The target is a reactive intermediate/imine deaminase, an enzyme that hydrolyses reactive by-products of amino acid metabolism. The site considered here is a face of β-strands with its surrounding loops, where aliphatic and aromatic side chains lie alongside charged ones.

Target sequence: METVHTDDAPAAIGPYSQAMTVGDFVFTAGQIALDPATGDVAAEDISGQTDRVLTNLAAVLKAAGSSLSRVVKTTVYLADMAEFSAMNEVYAKHFGAHRPARSAVQAAALPKYVRVEIDAIAMRG

The starting design is a helical minibinder of 94 residues: SNEILARIFAKMSDERMLSNFEAFAEEIEMQMEEWYELEGEDQDYAGEMIEANISILDDVYEEMFKALSEEGRAEIDAMYAAFKAKAAEWRGAR

This is the structural model for those sequences.
């Protein structure tokens, strides 16, 4: 089991890694809409936050030798399920024709009170 | 069926598929062992994550089985049966 790190995604704040690998599988930490350079929340609304989250996730996956096109499952945490459609529009743009399995749930609270958090399971190669 | 997994496994050797299955199953088994040391909400959350990972391993098994040779199928069946026995024991304790 190996850890993954990149400066192109927000730094891990605490005793965890941006992702871990097990064989060819990649398990990412949940990504929120932080600017990797500043550590601040990069956008206020769900659409901008989803875009930043998936950009951050793509950077972590790239560092692991993977990509969004090799994601097999995502978990989407929303602060408010009423924002699902707006999140989904941006999500679909990032994944294109690629359709990983997905769970979407409403969370009572998210880190820094962001609107969305996404983690992924992917495969290297 | 999982089209993404099928596409990925179509390009893998039997040996690499079986090694990946073993590694993922072992990771879930370690999570099950750690679960016994947890309590309350932490244990409940860990249990839900273990079930989600088992569901993914089930999908991995199904797609690998389609891509594997006859010899590889016998091997993955043995590993999957051993895993399922451990998962059943863990579920009984849960």
């Amino acid at each position: 089991m190996e850890t993954v790190h990149t400066d192109d995604a927000p730094a891990a704040i605490g005793p965890y890694s941006q992702a871990m690998t097990v064989g060819d599988f990649v398990f990412t930490a949940g990504q929120i809409a932080l600017d990797p350079a500043t550590g601040d929340v990069a956008a206020e609304d769900i659409s901008g936050q989803t875009d930043r989250v998936l950009t951050n996730l793509a950077a972590v996956l790239k560092a692991a030798g993977s990509s969004l096109s090799r994601v097999v499952k995502t978990t989407v945490y929303l602060a408010d399920m009423a924002e699902f459609s707006a999140m989904n529009e941006v999500y679909a743009k990032h994944f294109g024709a690629h359709r990983p399995a997905r769970s979407a749930v409403q969370a009572a609270a998210l880190p820094k009170y962001v609107r969305v958090e996404i983690d992924a399971i992917a495969m290297r190669g | 069926s999982n089209e993404i997994l099928a596409r990925i496994f179509a390009k893998m050797s039997d040996e690499r598929m079986l090694s990946n299955f073993e590694a993922f199953a072992e990771e879930i088994e370690m999570q099950m062992e750690e679960w016994y040391e947890l309590e309350g909400e932490d244990q409940d959350y860990a249990g839900e994550m273990i079930e989600a990972n088992i569901s993914i391993l089930d999908d991995v098994y199904e797609e690998m089985f389609k891509a594997l040779s006859e010899e590889g199928r016998a091997e993955i069946d043995a590993m999957y049966a051993a895993f399922k026995a451990k998962a059943a024991e863990w579920r009984g304790a849960r």

Each round mutates the best design so far, called the parent. All structures and effects described below are predictions from a structural model, plausible but untested by experiment.

## Round 1: Arg16Asn + Phe24Tyr

Arg16Asn + Phe24Tyr, both in helix 2, is predicted to weaken binding greatly. In the parent, binder Arg16 forms a salt bridge with target Asp24, and binder Phe24 rests against target Phe25 and Phe27. Asparagine removes the charge, while tyrosine brings a hydroxyl to a nonpolar patch. Either could be costly, but the variant cannot be placed reliably on the target and the two effects cannot be separated. The parent is retained.

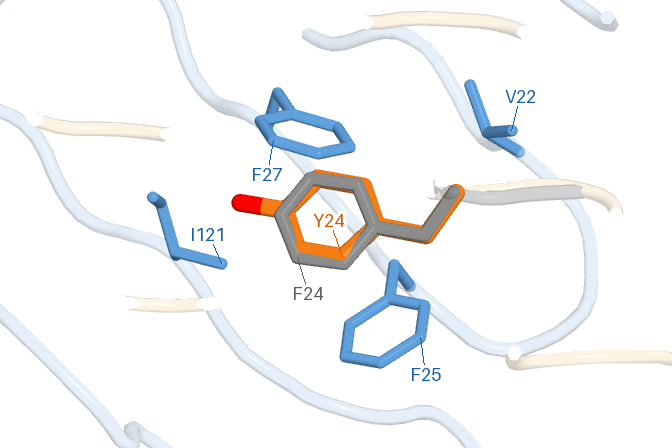
Phe24Tyr, overlaid on the parent's pose, with the old side chain in gray, the new one in orange, and target Val22, Phe25, Phe27 and Ile121 in blue. Dashes in these pictures mark polar contacts in a single prediction; some don't hold up in repeat predictions, and the text doesn't count them.

## Round 2: Leu5Asn

In helix 1, Leu5Asn is predicted to weaken binding severely and is discarded. Binder Leu5 lies against target Val72, whereas the asparagine variant has no dependable binding geometry. A polar amide probably suits this spot poorly, because it must shed water to meet a side chain that offers no hydrogen bond in return.

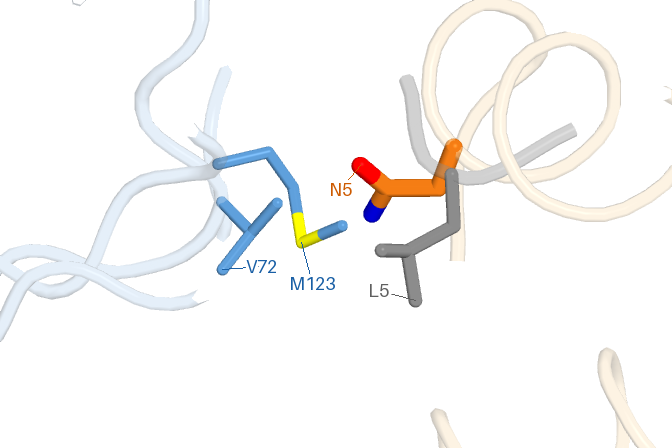
Leu5Asn beside target Val72 and Met123.

## Round 3: Ile56Phe

Ile56Phe, in helix 3, is predicted to strengthen binding greatly, and the variant becomes the parent. Isoleucine touches target Lys73 and Ile121; phenylalanine keeps both and also reaches Phe25 and Val72. The larger ring appears to fill a hydrophobic space that isoleucine only partly occupies. Helix 1 gains contacts too, with binder Asn2 hydrogen bonding to the backbone of target Val72 and binder Ile4 settling against the same residue.

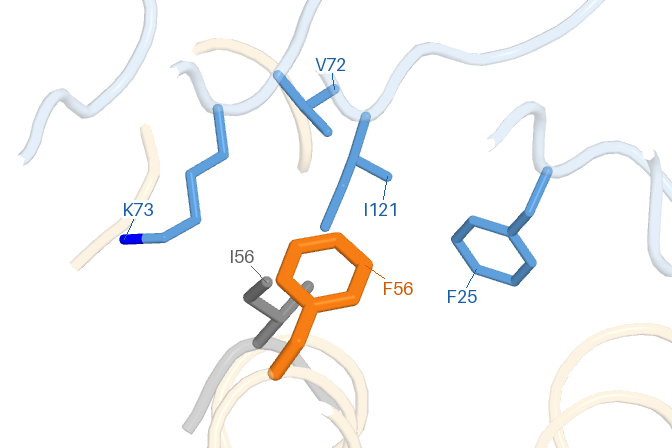
Ile56Phe among target Phe25, Val72, Lys73 and Ile121.

## Round 4: Phe56Arg

At the same position, Phe56Arg is predicted to weaken binding sharply. The ring that joins target Phe25, Val72, Lys73 and Ile121 is gone, and no trustworthy arrangement of the complex emerges. Arginine would put a positive charge among nonpolar groups and beside a lysine, which suggests that bulk helps here only if it is hydrophobic. Phenylalanine stays.

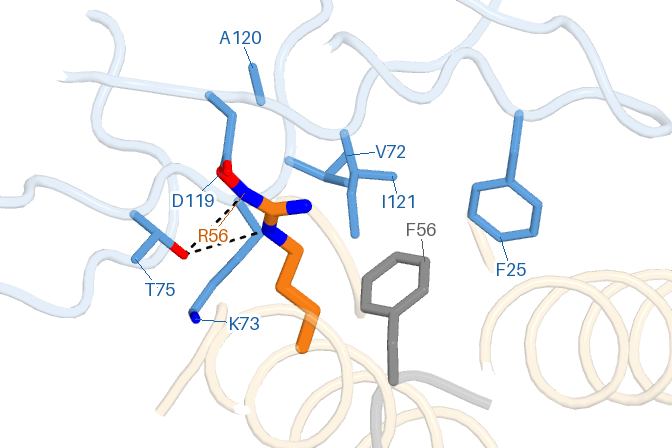
Phe56Arg with nearby target residues, including Phe25, Val72, Lys73 and Ile121.

## Round 5: Leu5Val

Leu5Val is predicted to weaken binding by a large margin and is not kept. Valine still meets target Val72, but binder Phe56 and Val60 both lose touch with target Phe25, while binder Tyr45 gains a hydrogen bond to target Glu117. In this parent, the shorter side chain may let the binder settle differently, so that the cost arises away from the mutation.

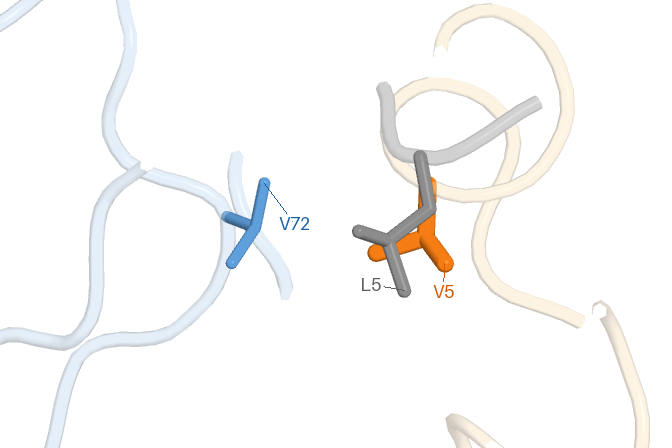
Leu5Val next to target Val72.

## Round 6: Phe24Ile

Phe24Ile is predicted to strengthen binding and is carried forward. Isoleucine contacts the same target rings, Phe25 and Phe27, so the differences lie elsewhere. Binder Leu5 and Phe9 now reach target Phe25 as binder Val60 leaves it, and binder Asn53 meets target Phe27. A more compact hydrophobic residue plausibly lets the helices seat better around this aromatic pair.

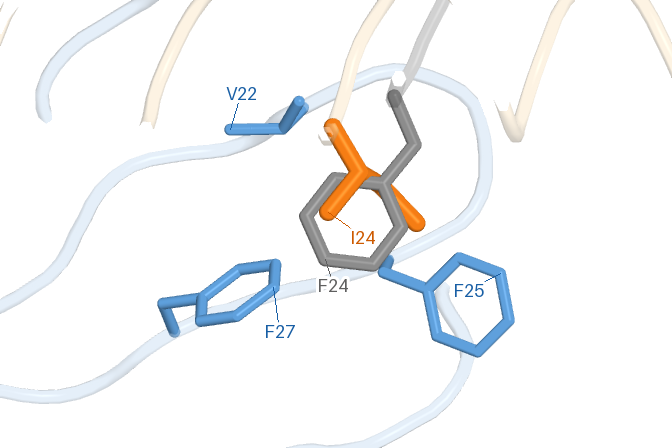
Phe24Ile beside target Val22, Phe25 and Phe27.

## Round 7: Glu48Arg

The charge reversal Glu48Arg, in helix 3, is predicted to strengthen binding, giving a new parent. Glutamate has no stable partner on the target, whereas arginine forms a salt bridge with target Glu117, probably turning an unfavorable charge into a complementary one. Along the same helix, binder Asp42 comes against target Pro15, and binder Tyr45 and Ser55 gain hydrogen bonds to the target's Gly30 backbone and Lys73, respectively.

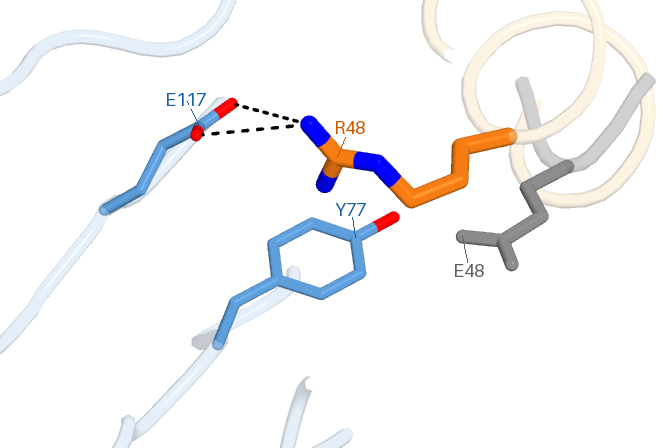
Glu48Arg with target Tyr77 and Glu117.

## Round 8: Ile4Val + Tyr45Thr

Together, Ile4Val + Tyr45Thr are predicted to weaken binding, and neither is adopted. Binder Ile4 spans target Val72, His98 and Pro100, but valine keeps only Val72. Binder Tyr45 leans on target Tyr16 and hydrogen bonds to the Gly30 backbone, while threonine makes no lasting contact. Binder Asp42 also loses target Pro15. Shorter reach is the likely cause, although this round cannot apportion it between the mutations.

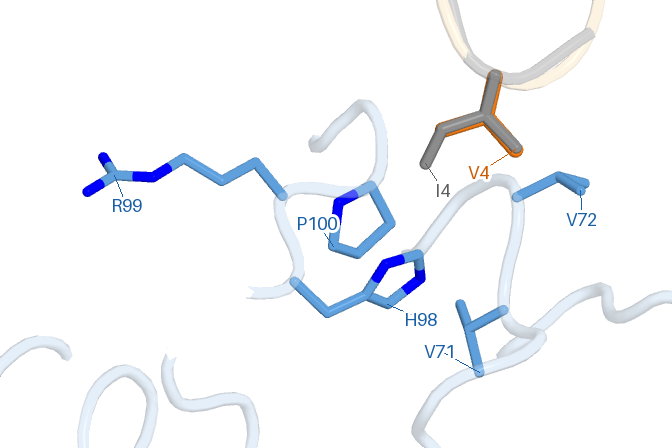
Ile4Val near target Val71, Val72, His98, Arg99 and Pro100.

## Round 9: Ile8Ser + Tyr45Lys

Binding is predicted to weaken with Ile8Ser + Tyr45Lys, so the parent stands. Serine, in helix 1, still touches target Met123 but offers less nonpolar surface. Lysine trades the tyrosine's contacts with target Tyr16 and Gly30 for a salt bridge to Glu117. Among other shifts, binder Asn2 loses its hydrogen bond to target Val72, and binder Ile4 leaves target Pro100. The new charge pair apparently fails to offset the losses, for which either mutation could be responsible.

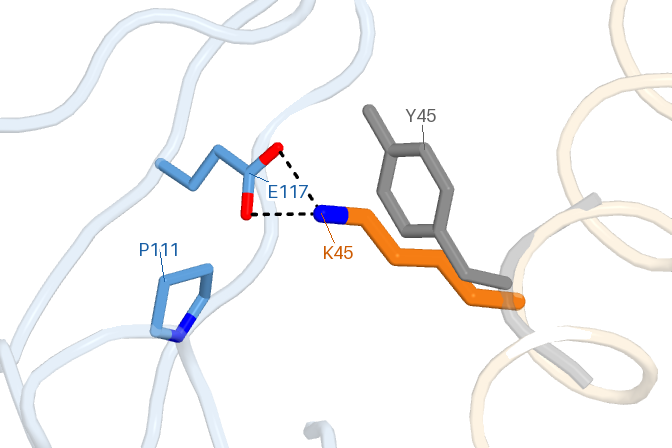
Tyr45Lys near target Pro111 and Glu117, with the parent overlaid on the variant's pose.

## Round 10: Glu27Trp

Glu27Trp, in helix 2, is predicted to leave binding essentially unchanged and is not retained. Glutamate lies against target Met20 and Val22; tryptophan adds target Met1 and Phe27, and binder Met30 also reaches Met1. However, binder Ile4 parts from target Pro100, and binder Asn53 from target Phe27. The gains around the bulky indole may be cancelled by these losses.

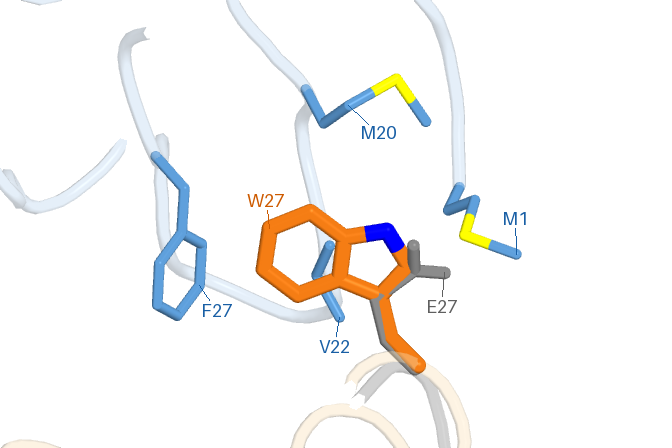
Glu27Trp among target Met1, Met20, Val22 and Phe27.

## Round 11: Glu27Phe + Asp59Glu

The pair Glu27Phe + Asp59Glu is predicted to strengthen binding, and both mutations enter the parent. Like tryptophan, phenylalanine covers target Met1, Met20, Val22 and Phe27, but this time no contacts are lost elsewhere. In helix 3, glutamate preserves the aspartate's salt bridge to target Lys73 and, being one methylene longer, also lies against that lysine. Binder Met30 and Arg48 gain contacts with target Met1 and Tyr77, respectively. Both mutations could contribute, and neither is tested alone.

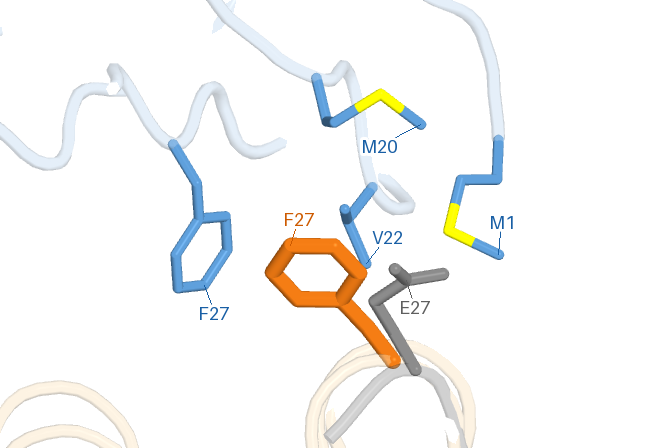
Glu27Phe among target Met1, Met20, Val22 and Phe27.

## Round 12: Ala52Leu

No appreciable change in binding is predicted for Ala52Leu, in helix 3. Alanine only grazes target Lys73, Thr75 and Tyr77, while leucine makes a definite contact with Thr75. There seems to be room for a larger side chain, but little reward for covering this partly polar surface. Alanine remains.

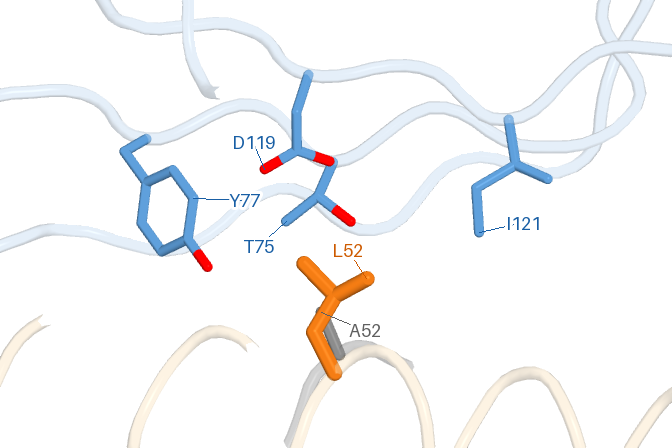
Ala52Leu facing target Thr75, Tyr77, Asp119 and Ile121.

## Round 13: Leu5Val

Applied to the present parent, Leu5Val is predicted to leave binding about the same, and leucine is kept. Leucine now touches target Phe25 and Val72; valine holds only Val72, but the rest of the interface is undisturbed. The contrast with round 5 suggests that the contacts acquired since then hold the binder in place well enough to tolerate a shorter side chain.

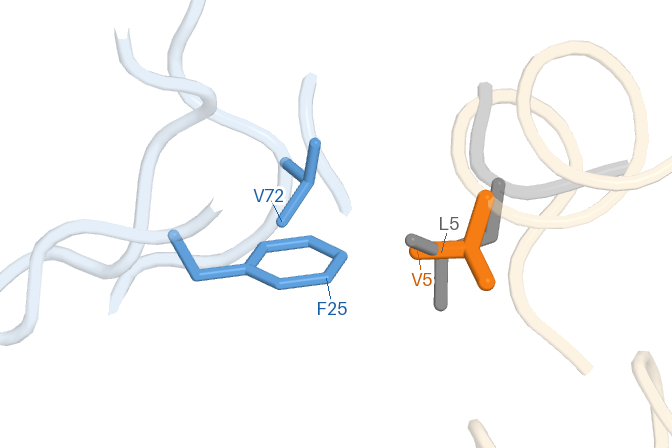
Leu5Val beside target Phe25 and Val72.

## Round 14: Asn2Met

Asn2Met, in the binder's N-terminal loop, has little predicted effect on binding and is set aside. The hydrogen bond to the backbone of target Val72 disappears, and methionine finds no consistent partner. Target Lys73 also loses its hydrogen bond with binder Ser55 and its packing with binder Glu59, although the salt bridge survives. The lost hydrogen bonds may be worth little because water can replace them.

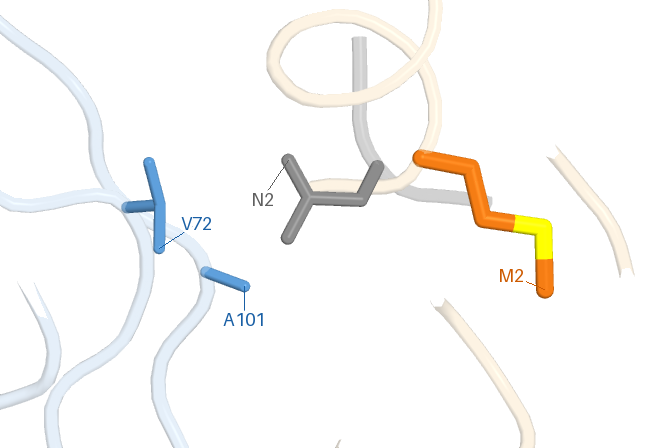
Asn2Met near target Val72 and Ala101.

## Round 15: Ile4Val + Arg16Pro

With Ile4Val + Arg16Pro, predicted binding holds roughly level, and the parent is unchanged. Valine keeps target Val72 and exchanges Pro100 for His98. Proline gives up the salt bridge to target Asp24, and binder Asp42 loses a backbone hydrogen bond to target Tyr16. The contacts do not explain why these losses cost so little. The result hints that Phe24Tyr and Tyr45Thr mattered more than their partners in rounds 1 and 8, although the parents differ.

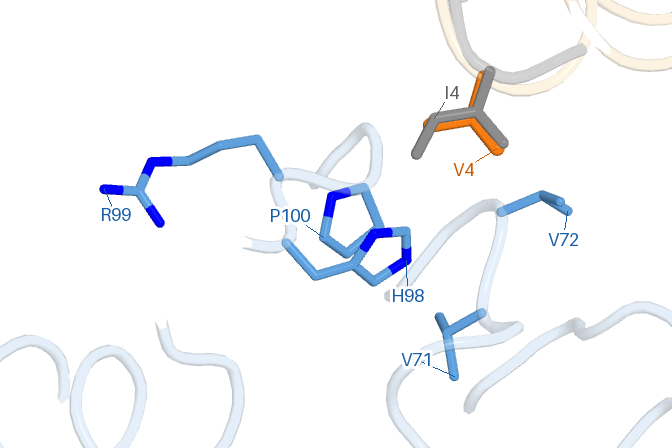
Ile4Val with target Val71, Val72, His98, Arg99 and Pro100.

## Round 16: Asp42Glu + Ala52Leu

Asp42Glu + Ala52Leu is predicted neither to strengthen nor to weaken binding appreciably, and is not carried forward. Glutamate reproduces the aspartate's contact with target Pro15 and its backbone hydrogen bond to target Tyr16, interactions that seem indifferent to the added length. Leucine rests on target Thr75 and Tyr77, again without evident benefit over alanine.

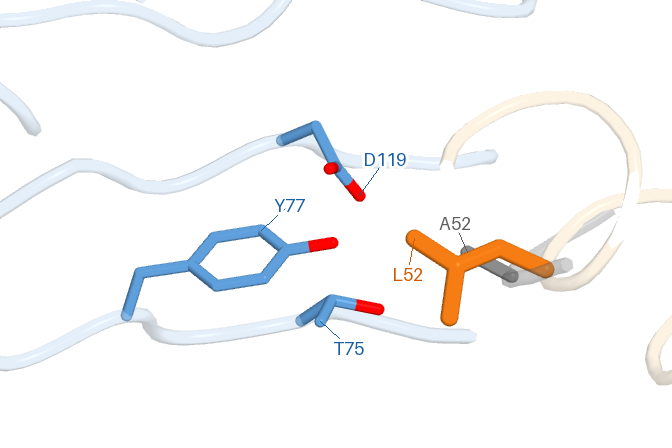
Ala52Leu beside target Thr75, Tyr77 and Asp119.

## The resulting design and the target's preferences

The best design is that of round 11, which carries Phe24Ile + Glu27Phe + Glu48Arg + Ile56Phe + Asp59Glu and is predicted to bind far more strongly than the start.

Final sequence: SNEILARIFAKMSDERMLSNFEAIAEFIEMQMEEWYELEGEDQDYAGRMIEANISFLDEVYEEMFKALSEEGRAEIDAMYAAFKAKAAEWRGAR

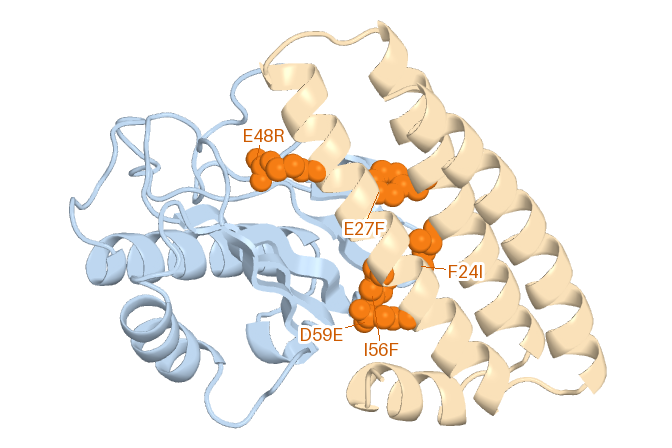
The final complex, with the target in pale blue, the binder in pale orange and the side chains that differ from the start as orange spheres.

The predictions favor a hydrophobic center with side chains sized to their positions. The largest gain comes from phenylalanine at binder position 56, set against target Phe25, Phe27, Val72, Lys73 and Ile121. Position 24 does better with isoleucine than with phenylalanine, and position 5 calls for a nonpolar residue, leucine being safer than valine. Phenylalanine at position 27 is favored in combination with glutamate at 59, whereas tryptophan alone brings no gain.

Around this center, the predictions favor complementary charges, with binder Arg48 facing target Glu117 and an acid at position 59 facing target Lys73. Binder Tyr45 and Ile8 are probably worth preserving, although the evidence comes only from paired mutations. Binder positions 2, 4, 16, 42 and 52 tolerate the substitutions tried in the final design. The changes to avoid are a charge like arginine's at position 56, a polar side chain at position 5 and, less certainly, a hydroxyl at position 24.